Engineer: The target is a DUF6985 domain-containing protein from Bacillota: MLNNLLLNPKEFVIDEIDEIDEIDEIDEIDGENNDIYCKRLIENWTPQLETEMLEAFIRLYYDEMYGNWGPDDEEESKEYWPEISSPADLVKYTGTEVILYALEDAVYVRRKTGNPPYESKNVPVCVILLLNCPWDEDHGWAAVFIDEKFVKVGRDIVDCVWLD

The starting nanobody, numbered sequentially along its chain, is: QVQLVESGGGSAQPGGSLRLSCAVSGSTFGILTVGWFRQAPGKQRELVARINRITGKTNYADSVKGRFTISRDNGWNTVYLQSNSLKPEDSAVYYCNVRVVDWGEMRFVDYWGQGTQVTVSS

In silico complex, binder last:
């Protein structure tokens, strides 16, 4: 059976055991178990879902990043900003390692002029997928999933889930 | 690398207050959470309060709810713990903690300060 996935969901990092005992008690204080939401996304990971996300990252690359910084020299800039035409091209640069991080009470905050998608008391859990971004090593890349469905990508996890 | 330095500890009477500060230096872009933990002699380190950088949500241990408040400056260069209505059981070494993503290793990393002592007389 052929595998169409470029990423390996079995290797997604969900929880990392800290070397200090008692860190795991944080889950009890936060109320809900973040692991279950991330595990649901892993269990429901499909090539279609992955392609939606990676193609969105390619659009983000060209719309917001390509050529906007880096070398001033034209030839050096072309090497720094490669042409990326497919998800397979993209992962050559980002790698395939992924962190999943669940955020309770993450809401799309109503901008003063916009419409919020959710009421505060019915806030969905967002699963954030973090991917390395070689063109912005300070922020990486983030993708937002709600109920195992792709929502959006962003250059900073804070920009993806709420702004004010 | 992130470096953390706590200050503001000291002695207090029961019912008193202390304000702890944590100076955060180094790269702050990967910060997911900032928090305060404490450790009394012979006990395990426990969470006191933490704030999620992404959502702004705060979480508190049940033992400090309503008495302690975590806050931060806009740049996440300083994190505070306002500790009110102090009790002798609040006596401990208080540690600042920052959890970050290590993009090179694609894993979570925790950074800790050296700790600051809080002593509430019995």
């Amino acid at each position: 059976m052929l595998n169409n996935l470029l990423l390996n969901p079995k290797e997604f990092v969900i929880d990392e055991i800290d070397e200090i005992d008692e860190i795991d008690e944080i889950d009890e204080i936060d109320g809900e178990n973040n692991d279950i939401y991330c595990k649901r996304l892993i269990e429901n990971w499909t090539p279609q879902l992955e392609t939606e996300m990676l193609e969105a990252f390619i659009r983000l690359y060209y719309d917001e990043m390509y050529g906007n910084w880096g070398p001033d020299d034209e030839e050096e800039s072309k090497e720094y900003w490669p042409e990326i035409s497919s998800p397979a091209d993209l992962v050559k640069y980002t790698g395939t390692e992924v962190i999943l991080y669940a955020l309770e009470d993450a809401v799309y905050v109503r901008r003063k002029t916009g419409n919020p998608p959710y009421e505060s008391k019915n806030v969905p859990v967002c699963v954030i997928l973090l991917l390395n971004c070689p063109w912005d090593e300070d922020h990486g890349w983030a993708a937002v999933f709600i109920d195992e469905k792709f929502v959006k990508v962003g250059r900073d996890i804070v920009d993806c889930v709420w702004l004010d | 690398q992130v470096q953390l330095v706590e200050s503001g500890g000291g002695s207090a009477q029961p019912g008193g207050s202390l304000r702890l500060s944590c100076a955060v230096s180094g790269s702050t872009f990967g910060i997911l959470t900032v928090g305060w933990f404490r450790q009394a002699p012979g006990k395990q380190r426990e969470l006191v309060a933490r704030i999620n950088r992404i959502t702004g949500k705060t979480n508190y241990a049940d033992s400090v709810k309503g008495r302690f408040t975590i806050s931060r400056d806009n740049g996440w260069n300083t994190v505070y713990l306002q500790s009110n209505s102090l009790k002798p059981e609040d006596s401990a070494v208080y540690y600042c903690n920052v959890r970050v993503v290590d993009w090179g290793e694609m894993r979570f990393v925790d950074y800790w300060g050296q700790g600051t002592q809080v002593t509430v007389s019995s």

All structures and binding effects here are computational predictions, not experimental measurements.

What does T55Q do to the nanobody?

Analyst: It is predicted to weaken binding sharply. T55, in CDR2, rests against target L103 and A106, whereas the variant has no reliable docked position. A long, polar glutamine may sit poorly on that nonpolar patch. The starting design stays.

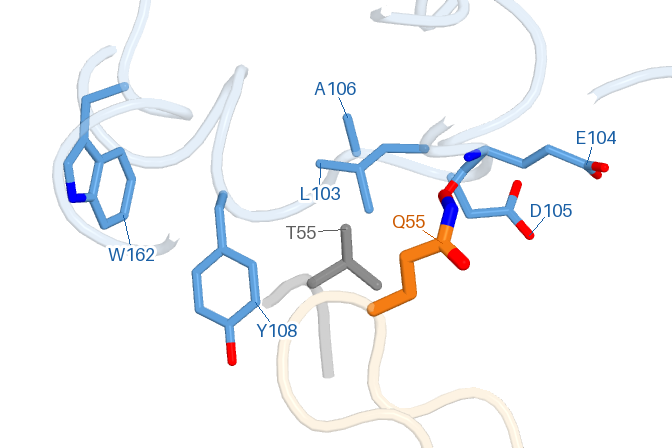
T55Q near target L103, D105 and A106, with the old side chain gray, the new one orange and target residues blue. Throughout, dashed lines are the polar contacts of just the one model drawn; the text goes by what most predictions agree on, which may be fewer bonds.

Engineer: How about R107Y?

Analyst: This variant underperforms badly in silico and is dropped. R107, in CDR3, only grazes target I99, so its contacts don't explain why the binding mode becomes uncertain. Losing its charge or disturbing the loop could matter.

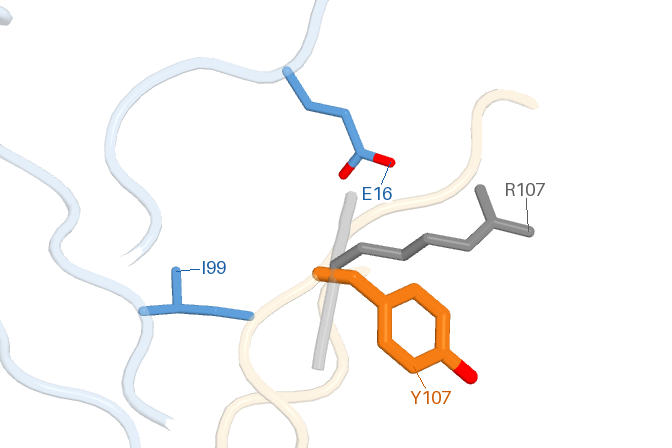
R107Y overlaid on the earlier design's pose, with target E16 and I99.

Engineer: And I54W?

Analyst: Predicted affinity decreases steeply. I54, in CDR2, nestles between target L103 on a strand and I157, V158 and V161 on a helix. With tryptophan, no convincing complex forms. The mutation keeps the hydrophobic character, so the likely problem is a ring too bulky for the space. Isoleucine stays.

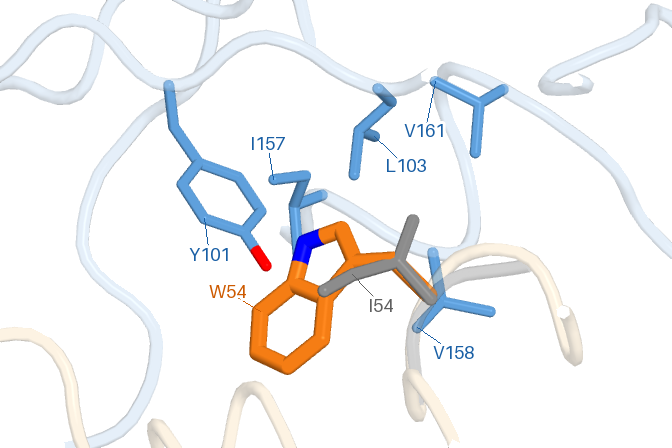
I54W superimposed on the earlier pose, among target L103, I157, V158 and V161.

Engineer: What happens with E105T?

Analyst: It is predicted to improve binding, making this the best design so far. Either residue at this CDR3 position merely brushes target E97. Elsewhere, binder R99 gains contact with target D15, while framework residues F37 and W112 lose target I23. Removing a negative charge may ease repulsion from this acidic target, though the local contacts don't establish that.

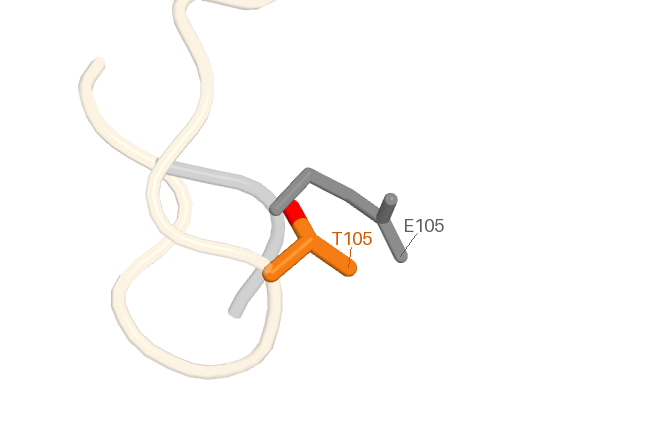
E105T, with no target residue close enough to be drawn.

Engineer: Suppose G56E, T58I and W103F are added together.

Analyst: That variant outperforms the best design so far in silico, and all three mutations carry forward. In CDR3, W103 lies against target L130, H139 and G140 and hydrogen-bonds to the backbone of target D138. Phenylalanine cannot make that bond, but it packs against all of those residues, suggesting that an aromatic face is enough here.

In CDR2, G56 skims target Y108, and neither E56 nor either residue at 58 has a lasting contact. Binder V101 picks up target L130, while binder I54 loses target V158 and binder R99 loses target D15. No single mutation can take the credit.

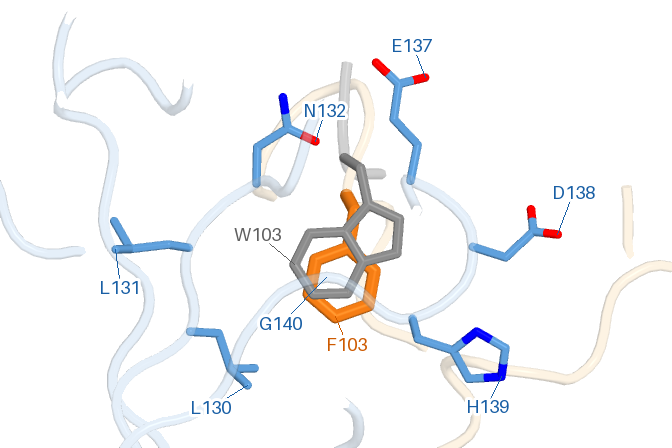
W103F beside target L130, D138, H139 and G140.

Engineer: What about N52Y, K57D and R107K?

Analyst: Together they are predicted to impair binding severely, so none is kept. The variant finds no dependable pose. In CDR2, tyrosine replaces the asparagine that hydrogen-bonds to target Y101, and aspartate replaces a lysine at the edge of target E104 and D105, where it could be repelled. R107K keeps the charge near target I99. Their separate effects are unknown.

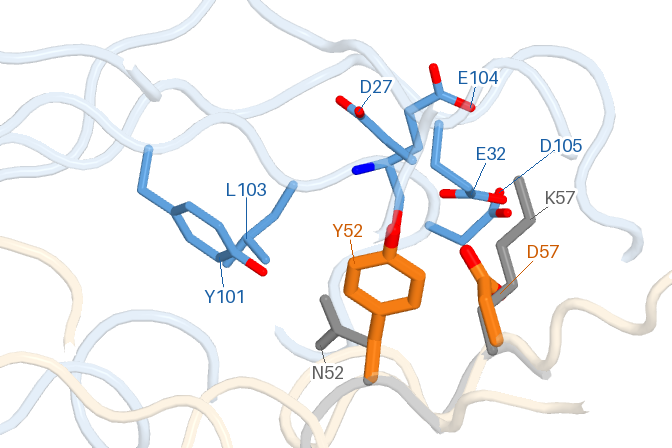
N52Y and K57D laid onto the earlier pose, with target Y101, L103, E104 and D105.

Engineer: How do V101L, R107Y and D110W fare?

Analyst: The variant underperforms by a wide margin in silico and is discarded. All three sit in CDR3: V101 presses on target I99 and L130, R107 is peripheral, and D110 has no stable partner. The docking becomes uncertain. Leucine might crowd the site, but R107Y is damaging alone in an earlier background and could account for the loss.

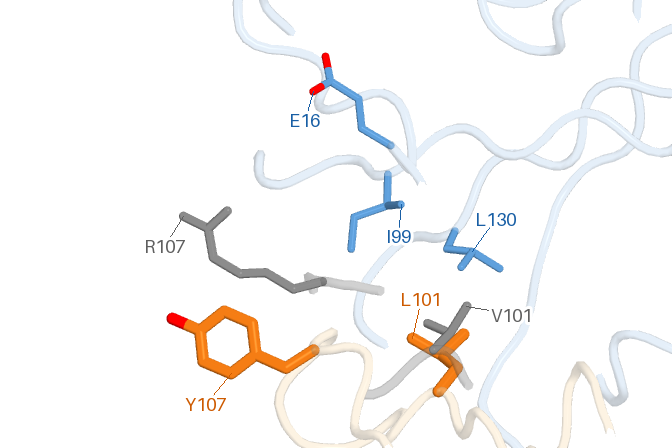
V101L and R107Y with target E16, I99 and L130.

Engineer: What does F29Y do by itself?

Analyst: Predicted affinity is essentially unchanged, so the best design so far keeps F29. Both rings at this CDR1 position lean on D138 and H139 in a target loop. The extra hydroxyl seems to be tolerated without adding anything.

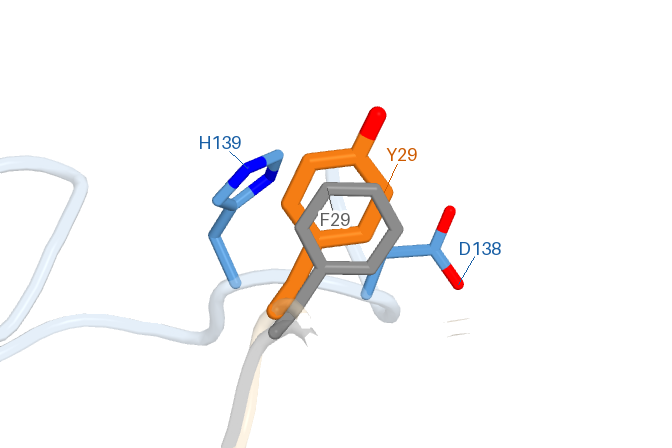
F29Y next to target D138 and H139.

Engineer: And the combination of R50Y, F103Y and F108Y?

Analyst: It is predicted to weaken binding greatly and is set aside. Beforehand, R50 in CDR2 touches target I26, and F103 covers target L130 and the D138–G140 loop. F108, in CDR3, spans target V13, I14, D15, I99 and Y101. Afterwards, the nanobody cannot be placed with confidence. Hydroxyls may be costly to bury at those sites, or losing arginine's positive charge may hurt.

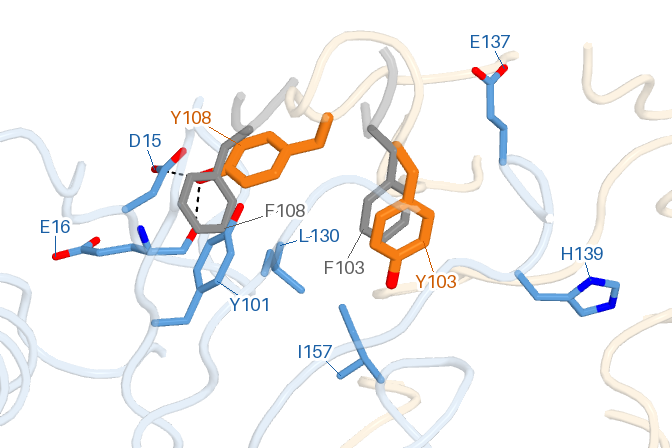
F103Y and F108Y with target D15, Y101, L130 and H139.

Engineer: What comes of R50L, I54K, N97Q and F108N?

Analyst: A large decrease in predicted affinity, with no credible pose, so these are dropped. Lysine brings charge to I54's hydrophobic site among target L103, I157 and V161, and asparagine removes F108's broad ring. Either could be enough. R50L also replaces the residue touching target I26, while N97, in CDR3, has no steady contact to lose.

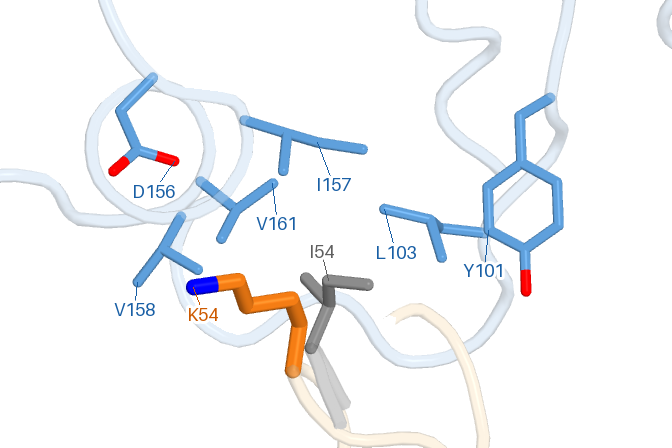
I54K overlaid on the earlier pose, with target L103, I157, V158 and V161.

Engineer: How about L32K, R50S, N97D and F108M?

Analyst: Binding is predicted to be heavily impaired, and the best design so far stands. L32, in CDR1, packs against target Y101, as does F108. The variant has no well-defined binding mode, perhaps because a charged lysine and a flexible methionine serve that ring poorly. R50S and N97D also make the binder more negative against an acidic target, so the cause is unresolved.

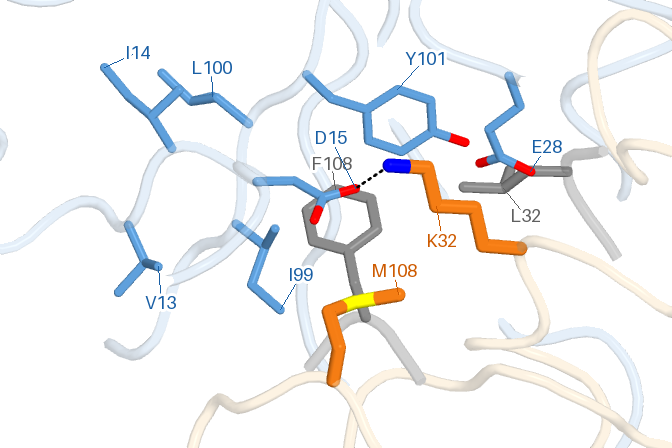
F108M and L32K with target V13, I14, I99 and Y101.

Engineer: What if F29Y comes with G30S, I31L and T55I?

Analyst: This set is predicted to strengthen binding and becomes the best design so far. T55 contacts target L103, D105 and A106, whereas I55 leaves D105 and reaches V109 on the helix. Isoleucine is β-branched like threonine but wholly nonpolar, which plausibly suits this patch.

In CDR1, Y29 keeps target D138 and H139, S30 just reaches target D138, and position 31 still has no steady contact. Binder I54 regains target V158, and binder F103 trades target L130 for L131. T55I is an appealing explanation, but no variant isolates it.

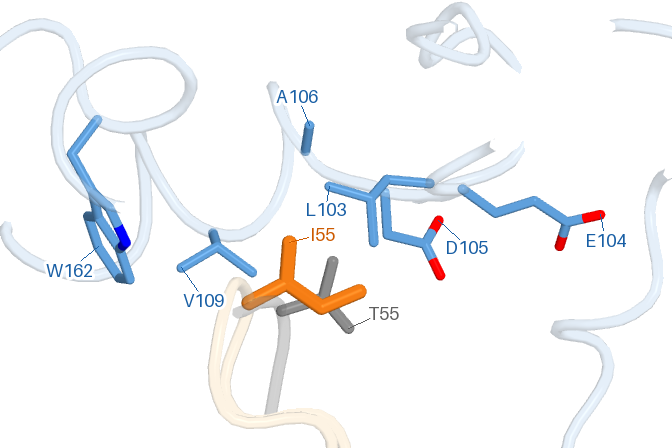
T55I with target L103, D105, A106 and V109.

Engineer: What is the effect of Y29F, L32W, F103L and R107L?

Analyst: The variant falls far behind, underperforming in silico, and none of it carries forward. No trustworthy pose remains. Tryptophan may be too large for L32's place against target Y101, and leucine lacks the flat face that F103 presents to target L131 and the D138–G140 loop. R107L removes a charge near target I99. Y29F is the least likely cause, since those rings behave alike earlier.

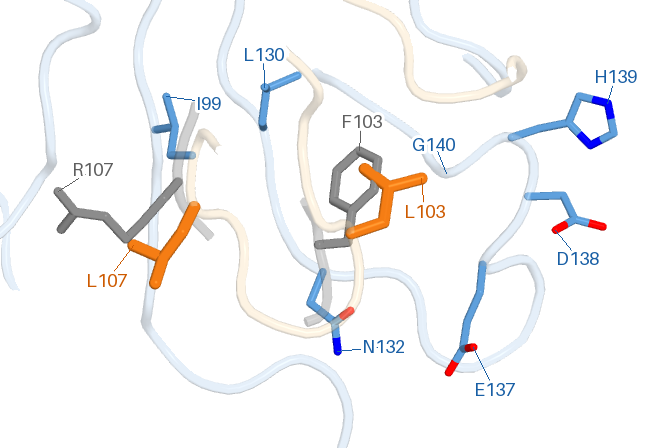
F103L and R107L with target I99, D138, H139 and G140.

Engineer: And S27W, Y29R, N52Y and I55N?

Analyst: Predicted affinity decreases greatly, so the variant is not kept. The nanobody docks in a shifted position. In CDR1, W27 loses serine's light touch on target D138, while R29 keeps target H139 and exchanges D138 for a salt bridge with target D156. Y52 gives up the hydrogen bond to target Y101 and packs on target L103. N55 keeps target A106 and hydrogen-bonds to the backbone of target E104, but loses L103 and V109.

Binder K57 also pairs with target E104, binder I54 and F103 gain target Y101 and L130 respectively, and binder F108 loses target I14. The new contacts apparently cannot make up for those lost.

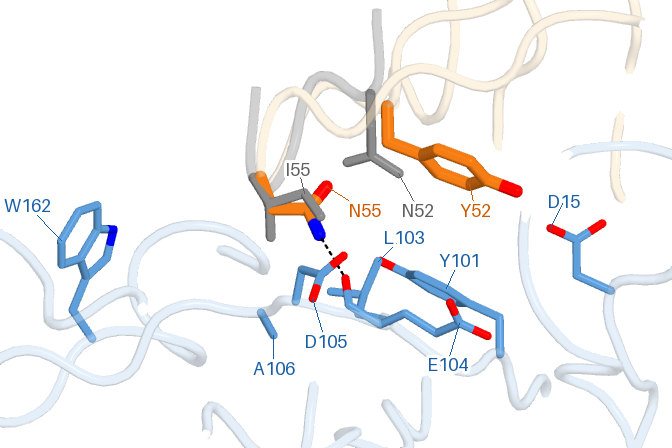
I55N and N52Y with target Y101, L103, E104 and A106.

Engineer: What about L32P alone?

Analyst: It is predicted to impair binding drastically, and leucine stays. L32 rests on target Y101, but the proline variant has no reliable placement. Proline has less reach and constrains the backbone, so it may both lose that packing and distort CDR1.

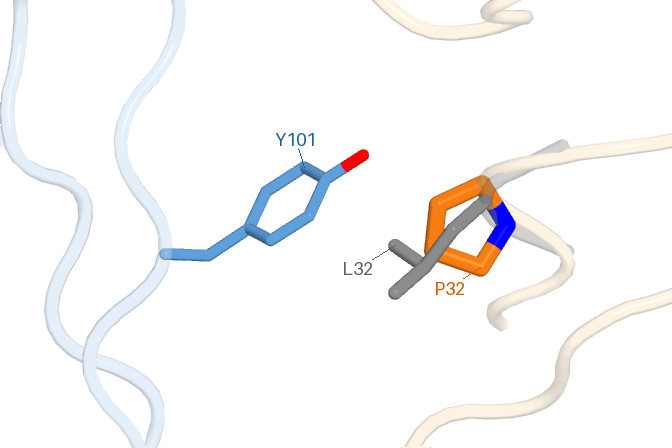
L32P superimposed on the earlier pose, beside target Y101.

Engineer: How do S27R, Y29R and F108K do?

Analyst: They are predicted to weaken binding markedly and are dropped. The arginines replace residues beside target D138, and lysine replaces the ring lying across target V13, I14, D15, I99 and Y101. No convincing complex results. Extra positive charge might seem suited to an acidic target, but it probably cannot substitute for aromatic packing.

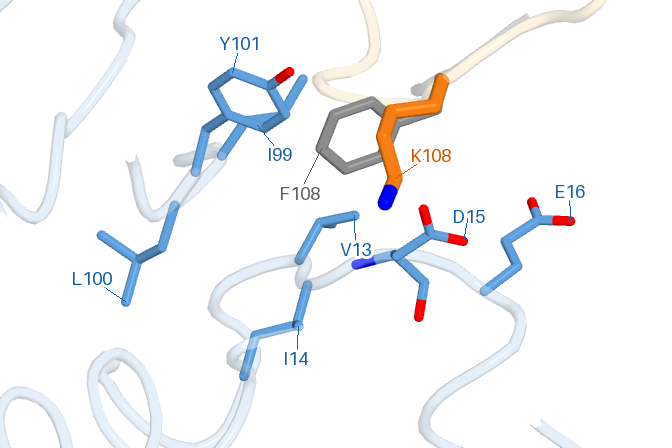
F108K laid onto the earlier pose, with target V13, I14, D15, I99 and Y101.

Engineer: Which design is best overall?

Analyst: The one carrying F29Y, G30S, I31L, T55I, G56E, T58I, W103F and E105T. It far outperforms the starting nanobody in silico, with a confidently predicted interface.

Its sequence is: QVQLVESGGGSAQPGGSLRLSCAVSGSTYSLLTVGWFRQAPGKQRELVARINRIIEKINYADSVKGRFTISRDNGWNTVYLQSNSLKPEDSAVYYCNVRVVDFGTMRFVDYWGQGTQVTVSS

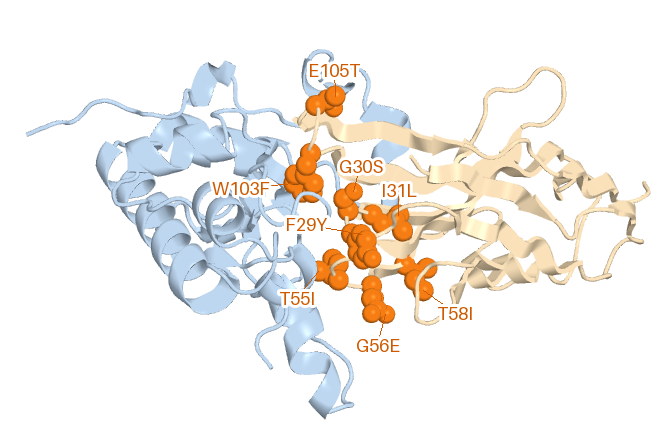
The final complex, with the target pale blue, the binder pale orange and side chains that differ from the start as orange spheres.

Engineer: What does this target want from a binder?

Analyst: The predictions favor closely fitted hydrophobic side chains. In CDR2, that means isoleucine at 54 and 55, against target L103 and the helices bearing A106, V109, I157, V158 and V161. Target Y101 is met by binder L32, F108 and a hydrogen bond from N52. Binder V101, M106 and F108 cover target I99 and its surroundings. Aromatic rings at binder 29 and 103 lie on the target's D138–H139 loop, with phenylalanine or tyrosine serving equally at 29.

Charge appears useful where it has a partner: binder K57 forms a salt bridge with target D105, and binder R99 with target D15. Threonine is favored over glutamate at binder 105.

The single mutations argue against tryptophan at 54, glutamine at 55, proline at 32 and tyrosine at 107, even though R107 hardly contacts the target. The combined variants suggest, less firmly, keeping R50, N52 and F108 and avoiding charged residues at the hydrophobic sites.